User: A tryptophan sits on a loop of my target, 2-amino-4-hydroxy-6-hydroxymethyldihydropteridine pyrophosphokinase from Riesia. How does this nanobody meet it?

Target: MKKLQIAYISVGSNLNNPIYQADRSIISMRNIPDTDLISVSSYYRTKPIGNSNQPDYLNAVVSIKTQLSPKVLLSYIQKIEFKQGRTRTKEKWTSRTLDLDILLYGNMMVKEKNLVIPHPELKNRYFLLYMIYKEDPNLIFPDGQSILDMMNKCQKVSFSVLKKNPL

Starting binder: QVQLVESGGGLVQAGGSLRLSCAASGSTLTLRLMGWYRQAPGKERELVAAIYTVIGITYYADSVKGRFTISRDNAKNTVYLQMNSLKPEDTAVYYCAAIGSLSRKEYWGQGTQVTVSS

Here is the predicted structure of the unmutated complex.
Amino acid sequence: MKKLQIAYISVGSNLNNPIYQADRSIISMRNIPDTDLISVSSYYRTKPIGNSNQPDYLNAVVSIKTQLSPKVLLSYIQKIEFKQGRTRTKEKWTSRTLDLDILLYGNMMVKEKNLVIPHPELKNRYFLLYMIYKEDPNLIFPDGQSILDMMNKCQKVSFSVLKKNPL
Amino acid sequence: QVQLVESGGGLVQAGGSLRLSCAASGSTLTLRLMGWYRQAPGKERELVAAIYTVIGITYYADSVKGRFTISRDNAKNTVYLQMNSLKPEDTAVYYCAAIGSLSRKEYWGQGTQVTVSS
């Protein structure tokens, strides 16, 4: 039996009604085996990275409690992405119907091909750190840094609320 | 930072085959999709084939279905495009491309020329 772990999953969407896509993904995540959904953050709008013709992104963080290994969990969330992303609107790779990523998994450090935890981009994403902080202000990263330390090192960027407390 | 290096282009007779390779370096474990675009002279860049890095589901343009096969080798961090039954219309510069997961950034190779002669 695998130990229950708390994992944080990012939700991103910039295509096909992002609020609808995020809401659908949460329903699908509730159905992941051996996994309970704990919380869903508010939905926030951010600008796409770089000089891109992409629409603004919806972003949210979901926390779950799971018995699944990180690799098995990743498989389930990529299946959700694929099923929701099966539309003709994939004409450009840079616009995404749905992105689901593992940000944190318990206190684990994982460095495997296609699976790195904590997610290497998390330290650069102030709004994701902020959403995790709101869920657990006392969270300590595997390297011993607090979530607040991580936020203080990160460049703050503006973001706006699309939908408060969807659950 | 992710860097993509293509290889395997060249000149081939119609009906022949080529295999393109794209080696990814850097944070390739955070890539979601990899694949191939092509651009013929005077035409827009078009998606040829793509693959999800973890679940391995593939996507093909109608013009290449049944002739081209995309695959990956996770051990070598490499994506391949096997191109069979090549036609002069397949002549183009082929670009490897990838999309980062959380970064959502596009990464592009420099391109490799494929020329199919009659």
């Amino acid at each position: 039996m695998k130990k229950l772990q708390i994992a944080y999953i990012s939700v991103g969407s910039n295509l096909n009604n992002p609020i609808y896509q995020a809401d659908r993904s949460i329903i699908s995540m509730r159905n992941i085996p051996d996994t309970d959904l704990i919380s869903v953050s508010s939905y926030y709008r951010t600008k796409p990275i770089g000089n891109s013709n992409q629409p603004d992104y919806l972003n949210a963080v979901v926390s779950i409690k799971t018995q699944l290994s990180p690799k098995v969990l990743l498989s389930y969330i990529q299946k959700i992405e694929f099923k929701q992303g099966r539309t003709r609107t994939k004409e450009k790779w840079t616009s995404r119907t749905l992105d689901l990523d593992i940000l944190l998994y318990g206190n684990m450090m994982v460095k495997e091909k296609n699976l790195v935890i904590p997610h290497p981009e998390l330290k650069n994403r102030y709004f994701l750190l902020y959403m995790i902080y709101k869920e657990d202000p006392n969270l300590i990263f595997p390297d011993g840094q607090s979530i607040l330390d991580m936020m203080n090192k990160c460049q703050k960027v503006s973001f706006s609320v699309l939908k408060k407390n969807p659950l | 930072q992710v860097q993509l290096v293509e290889s395997g282009g060249g000149l081939v007779q119609a009906g022949g085959s080529l295999r393109l390779s794209c080696a990814a370096s850097g944070s390739t474990l955070t890539l979601r999709l990899m694949g191939w675009y092509r651009q013929a002279p005077g035409k827009e860049r078009e998606l040829v084939a793509a693959i999800y890095t973890v679940i391995g589901i593939t996507y093909y343009a109608d013009s290449v279905k049944g002739r081209f096969t995309i695959s990956r080798d996770n051990a070598k961090n490499t994506v391949y495009l096997q191109m069979n039954s090549l036609k002069p219309e397949d002549t183009a510069v082929y670009y490897c491309a990838a999309i980062g997961s959380l970064s959502r950034k596009e990464y592009w190779g420099q391109g490799t020329q494929v020329t199919v002669s009659s």

Advisor: That tryptophan, target W93, nestles among binder L33, Y37, L47, A50, A97 and I99. CDR1 reaches the target's acidic E81, D99 and D101, while CDR2 lies along a target helix. Numbering is sequential along each chain. All structures and binding effects here are predictions, with no binder ever made or assayed.

User: The first step is R104->Y in CDR3. What happens?

Advisor: R104 rests on target Y57, hydrogen-bonds to N59 and forms a salt bridge with D99. Predicted binding is essentially unchanged, so the start remains the incumbent. Tyrosine reaches the same partners without a charge, suggesting that this salt bridge is dispensable.

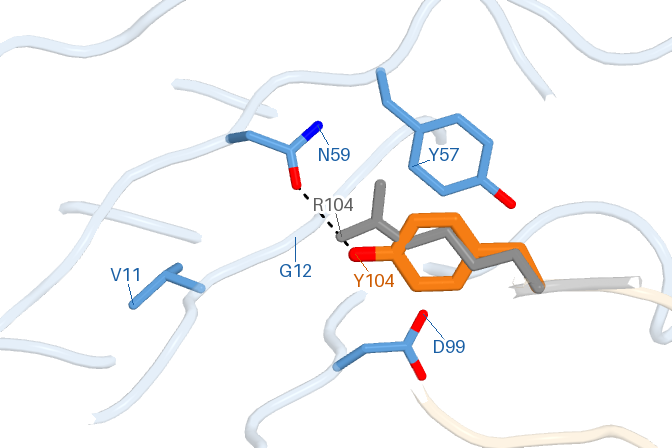
R104->Y near target Y57, N59 and D99, with the old side chain gray, the new one orange and target residues blue. Here and below, any dashes link polar atoms that lie close in one sampled model; only those that persist from model to model count as bonds in the text.

User: What about I99->V with L102->Y?

Advisor: In CDR3, I99 touches target W93, and L102 lies against target D101, L103, H119, E121 and L128. The pair is predicted to be tolerated but is not kept. The pose shifts, with valine still on W93 and tyrosine meeting target V116, H119 and P120, perhaps offsetting the hydrogen bonds that binder S101 loses.

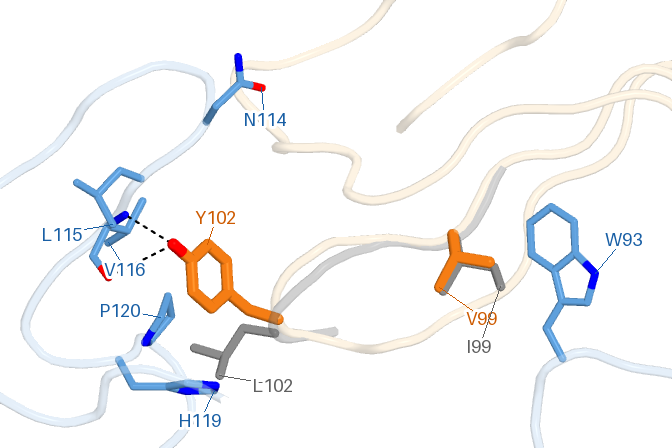
I99->V and L102->Y near target W93, V116 and H119, with the old binder laid onto the new pose.

User: And L29->I in CDR1?

Advisor: L29 lies against target K113, N114 and V116. The edit ranks about the same, and the incumbent stays. Isoleucine only grazes N114, but binder T30 now touches that residue, which may compensate.

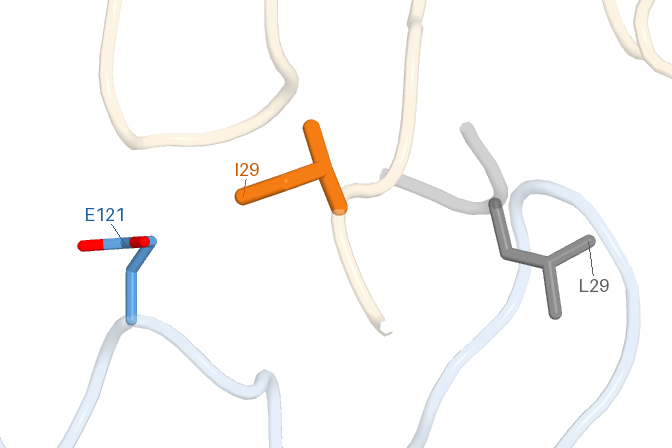
L29->I with target E121, the old binder overlaid on the new pose.

User: What does I55->T do in CDR2?

Advisor: I55 touches Q78 on the target helix and hydrogen-bonds to it through its own backbone. Predicted affinity rises sharply, and this becomes the incumbent. Threonine bonds to Q78 with its hydroxyl and fits against target L74 and S75. Binder T28 and L29 gain backbone bonds to target N114, and binder Y52 bonds to target E81. A smaller, polar side chain probably lets both loops settle better.

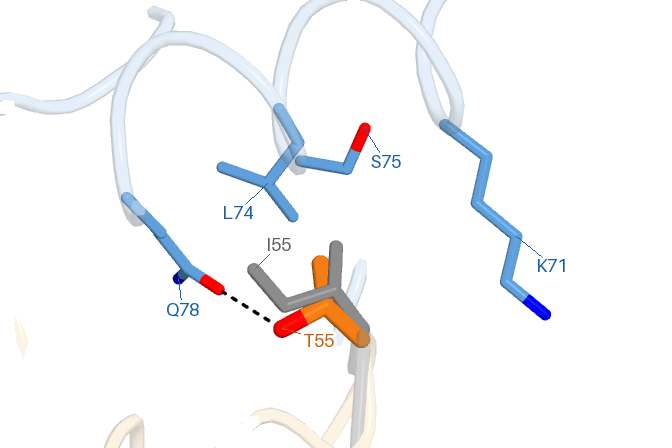
I55->T near target L74, S75 and Q78, with the old binder laid onto the new pose.

User: Next is T55->N with Y59->W, both in CDR2.

Advisor: T55 holds those helix contacts, while Y59 touches target F82 and W93. The pair ranks far worse and is dropped. Asparagine bonds to the backbone of target S75 but loses L74 and the side-chain bond to Q78; tryptophan keeps only F82. Either edit could be responsible.

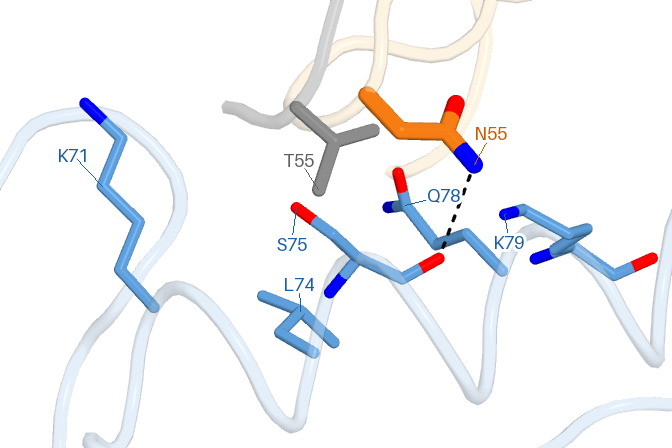
T55->N beside target L74, S75 and Q78.

User: How about Y52->G with L102->P?

Advisor: Y52 in CDR2 lies against target Q78, E81 and F82, and L102 occupies the patch around target H119 and L128. Predicted binding is greatly reduced, so neither is kept. No reliable pose emerges from which to read contacts. Removing the aromatic ring or constraining CDR3 with proline might each be to blame.

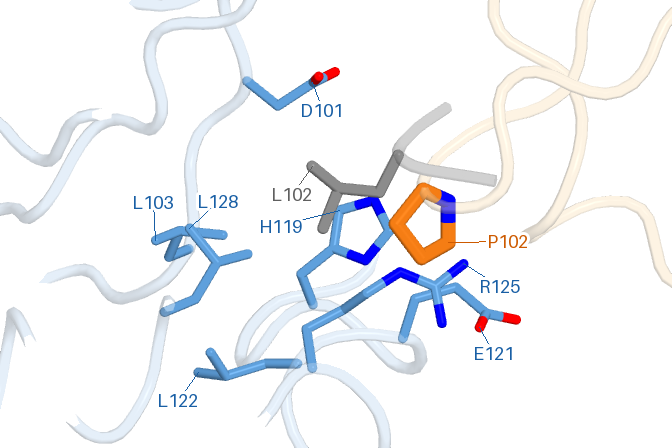
L102->P near target D101, H119 and L128, with the variant laid onto the earlier pose.

User: What follows from L31->D in CDR1?

Advisor: L31 hydrogen-bonds through its backbone to target N114. The edit is predicted to be severely damaging and is discarded. Aspartate finds no lasting contact, and binder T28 and L29 also lose their bonds to N114. The leucine may help hold this loop in shape.

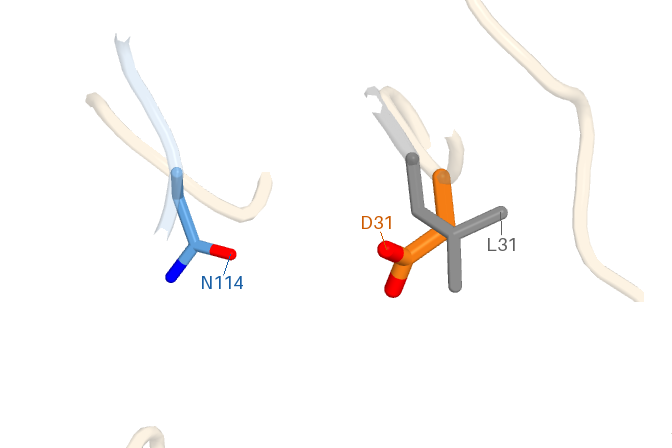
L31->D beside target N114.

User: Now R32->K together with T53->I?

Advisor: R32 in CDR1 forms salt bridges with target E81, D99 and D101, and T53 in CDR2 touches target N114. The pair is expected to enhance affinity greatly and joins T55 in the incumbent. Both new residues keep the same partners, while binder Y37 gains a hydrogen bond to target W93 and binder I57 reaches target S75. These modest changes do not readily explain the size of the gain, and neither edit can be credited alone.

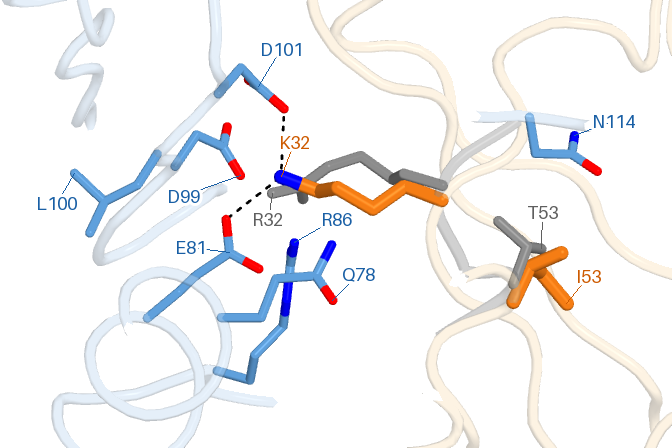
R32->K and T53->I with target E81, D99, D101 and N114.

User: What happens with K32->E?

Advisor: K32 pairs with the target's acidic cluster. Predicted affinity falls steeply, so lysine stays. Glutamate loses the salt bridges and puts negative charge beside target E81 and D101, which probably repel it.

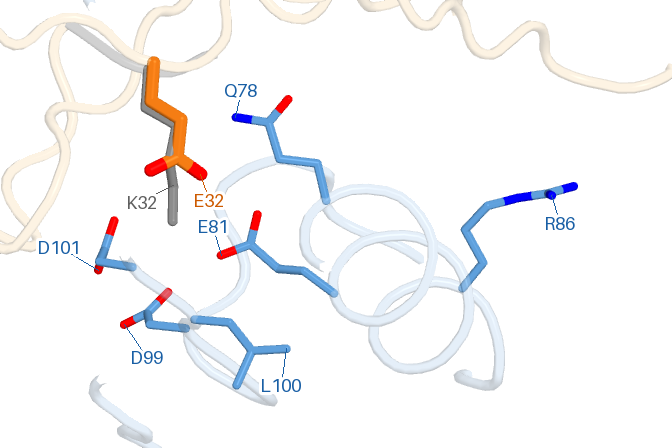
K32->E facing target E81, D99 and D101.

User: And Y52->W with V54->L in CDR2?

Advisor: Y52 lies along the target helix and bonds to E81, while V54 touches target K71, L74, N114 and L115. This step ranks worse and is set aside. Tryptophan keeps the old partners and adds target W93, but leucine loses L74, the pose shifts, and binder Y37 lets go of W93. Extra bulk at either position may displace the binder.

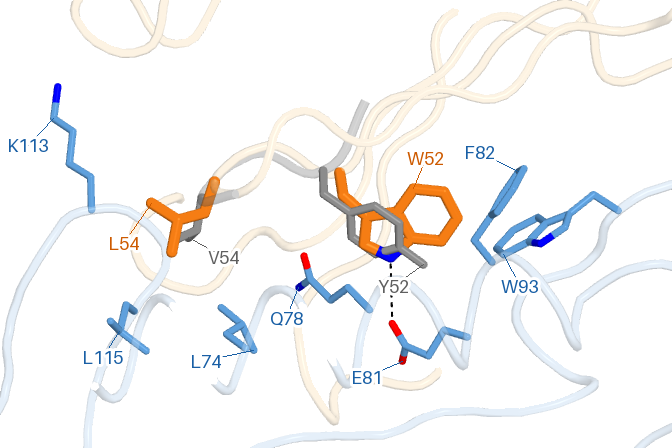
Y52->W and V54->L near target L74, E81, F82 and W93.

User: How does L102->F fare?

Advisor: L102 now touches target D101, H119, E121 and L128, with a backbone bond to R125. Predicted binding is about the same, and leucine is retained. Phenylalanine gives up H119 but keeps E121 and L128 and reaches target S10 and F127, so the patch seems to have room for a ring.

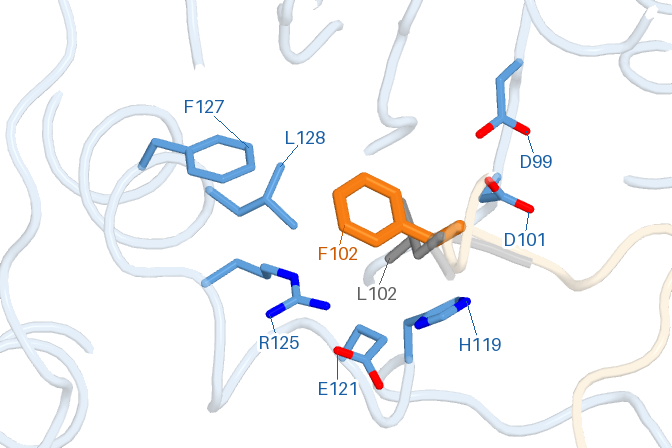
L102->F among target E121, R125, F127 and L128.

User: What about T55->P?

Advisor: T55 touches target L74 and S75 and bonds to Q78. The edit is expected to reduce affinity and is not adopted. Proline keeps only S75, and binder V54 loses target K71 and N114. The missing hydroxyl is a likely cause, though a stiffer backbone may contribute.

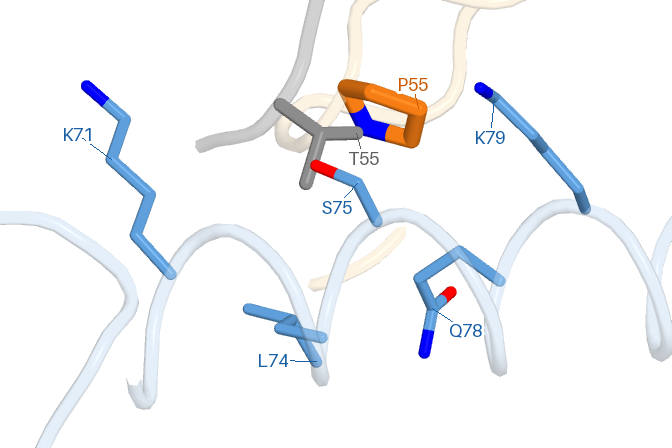
T55->P beside target L74, S75 and Q78.

User: The next step pairs V54->H with L102->E.

Advisor: V54 sits between target L74 and L115, and L102 rests against a patch that includes target E121. Predicted affinity falls sharply, and the incumbent holds. Histidine gains hydrogen bonds to target E112 and the K113 backbone, while glutamate loses target L128 and sits near the like charge of E121. Repulsion is plausible, but the two effects cannot be separated.

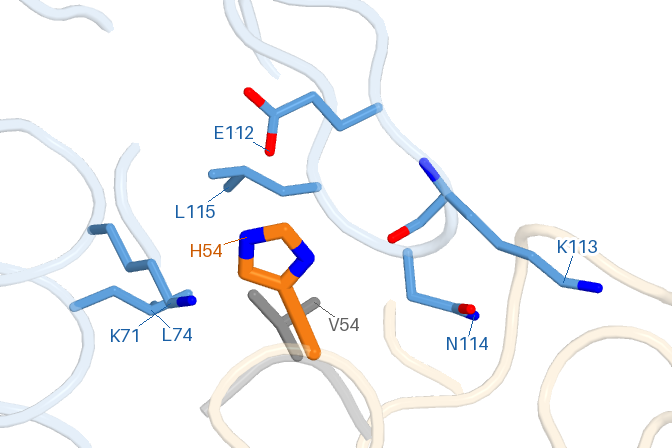
V54->H near target L74, E112, K113 and L115.

User: What does K32->H do?

Advisor: K32 bridges to target E81, D99 and D101. Predicted binding is reduced, so lysine remains. Histidine touches target Q78 and hydrogen-bonds to E81, but is probably too short and too weakly charged to engage the whole cluster.

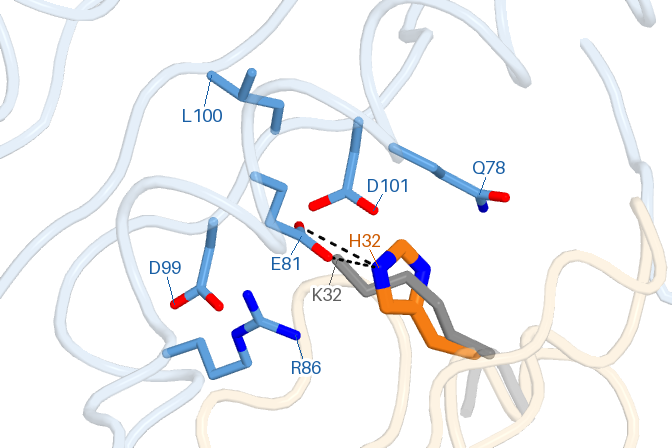
K32->H with target Q78, E81, D99 and D101.

User: And L33->Y with R104->W?

Advisor: L33 in CDR1 touches target W93, and R104 engages target Y57, N59 and D99. The pair is predicted to be damaging and is dropped. Tyrosine stays on W93, though binder Y37 moves its hydrogen bond to that residue's backbone. The new tryptophan meets target G12, Y57 and D99 without the salt bridge or the N59 bond. Since the tolerated Y104 keeps that bond, its loss may matter, but so may crowding around W93.

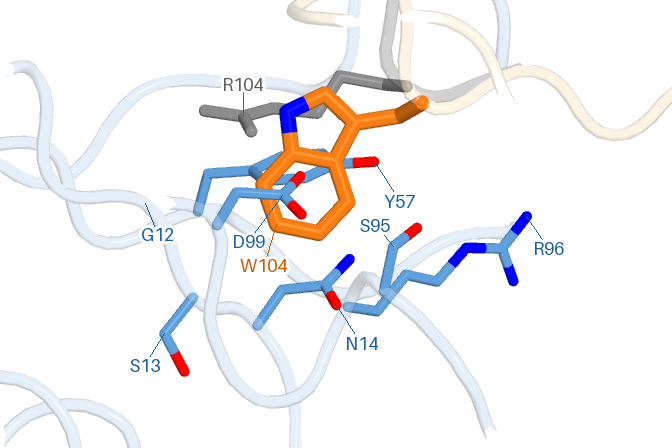
R104->W near target G12, Y57 and D99.

User: How about I99->L?

Advisor: I99 rests against target W93 and R96. The edit is predicted to be tolerated, with no clear gain, so the incumbent stands. Leucine keeps both contacts, as seems natural for so similar a side chain, although binder R104 loses its salt bridge to target D99.

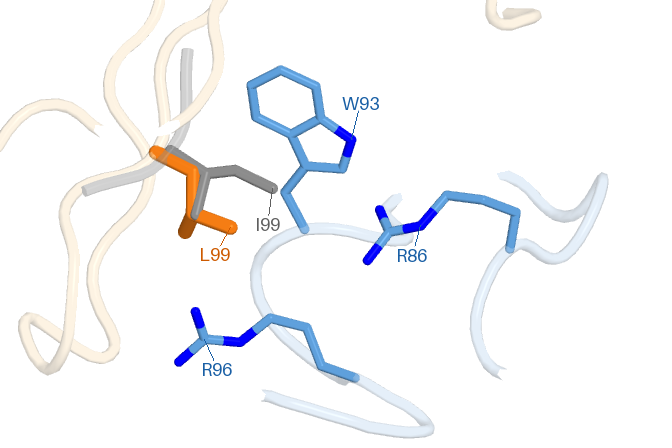
I99->L beside target W93 and R96.

User: Which design is best overall?

Advisor: The incumbent carrying R32->K, T53->I and I55->T ranks far better than the start, with a confidently predicted interface.

Final binder: QVQLVESGGGLVQAGGSLRLSCAASGSTLTLKLMGWYRQAPGKERELVAAIYIVTGITYYADSVKGRFTISRDNAKNTVYLQMNSLKPEDTAVYYCAAIGSLSRKEYWGQGTQVTVSS

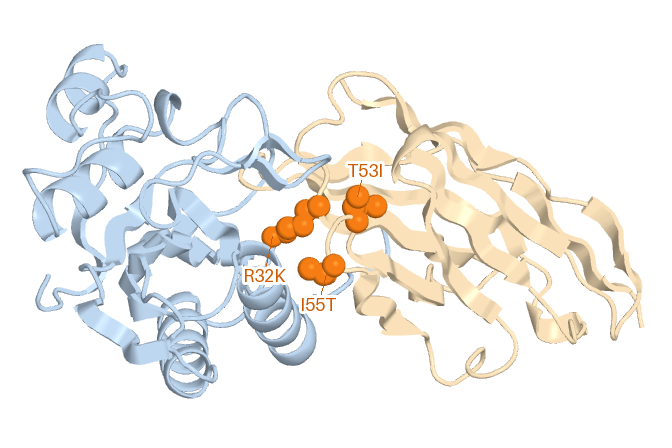
The whole final complex, with the target pale blue, the binder pale orange and side chains that differ from the start as orange spheres.

User: So what does this target want from a binder?

Advisor: The predictions favor a positive charge at binder position 32, facing target E81, D99 and D101; the best version is lysine, introduced alongside I53. At binder position 55 they favor threonine, which fits against the helix and hydrogen-bonds to target Q78. They also favor keeping binder L31, where the CDR1 backbone grips target N114.

Around target W93, the best design keeps binder L33, Y37, A97 and I99, though valine or leucine also serves at 99. Elsewhere in CDR3, position 102 accepts leucine or an aromatic ring, and 104 accepts arginine or tyrosine, both bonding to target N59.

The predictions argue against aspartate at binder position 31, glutamate or histidine at 32, and proline at 55. More tentatively, because the evidence comes from paired edits, they favor keeping binder Y52, V54 and Y59, and avoiding tyrosine at 33, asparagine at 55, proline or glutamate at 102, and tryptophan at 104.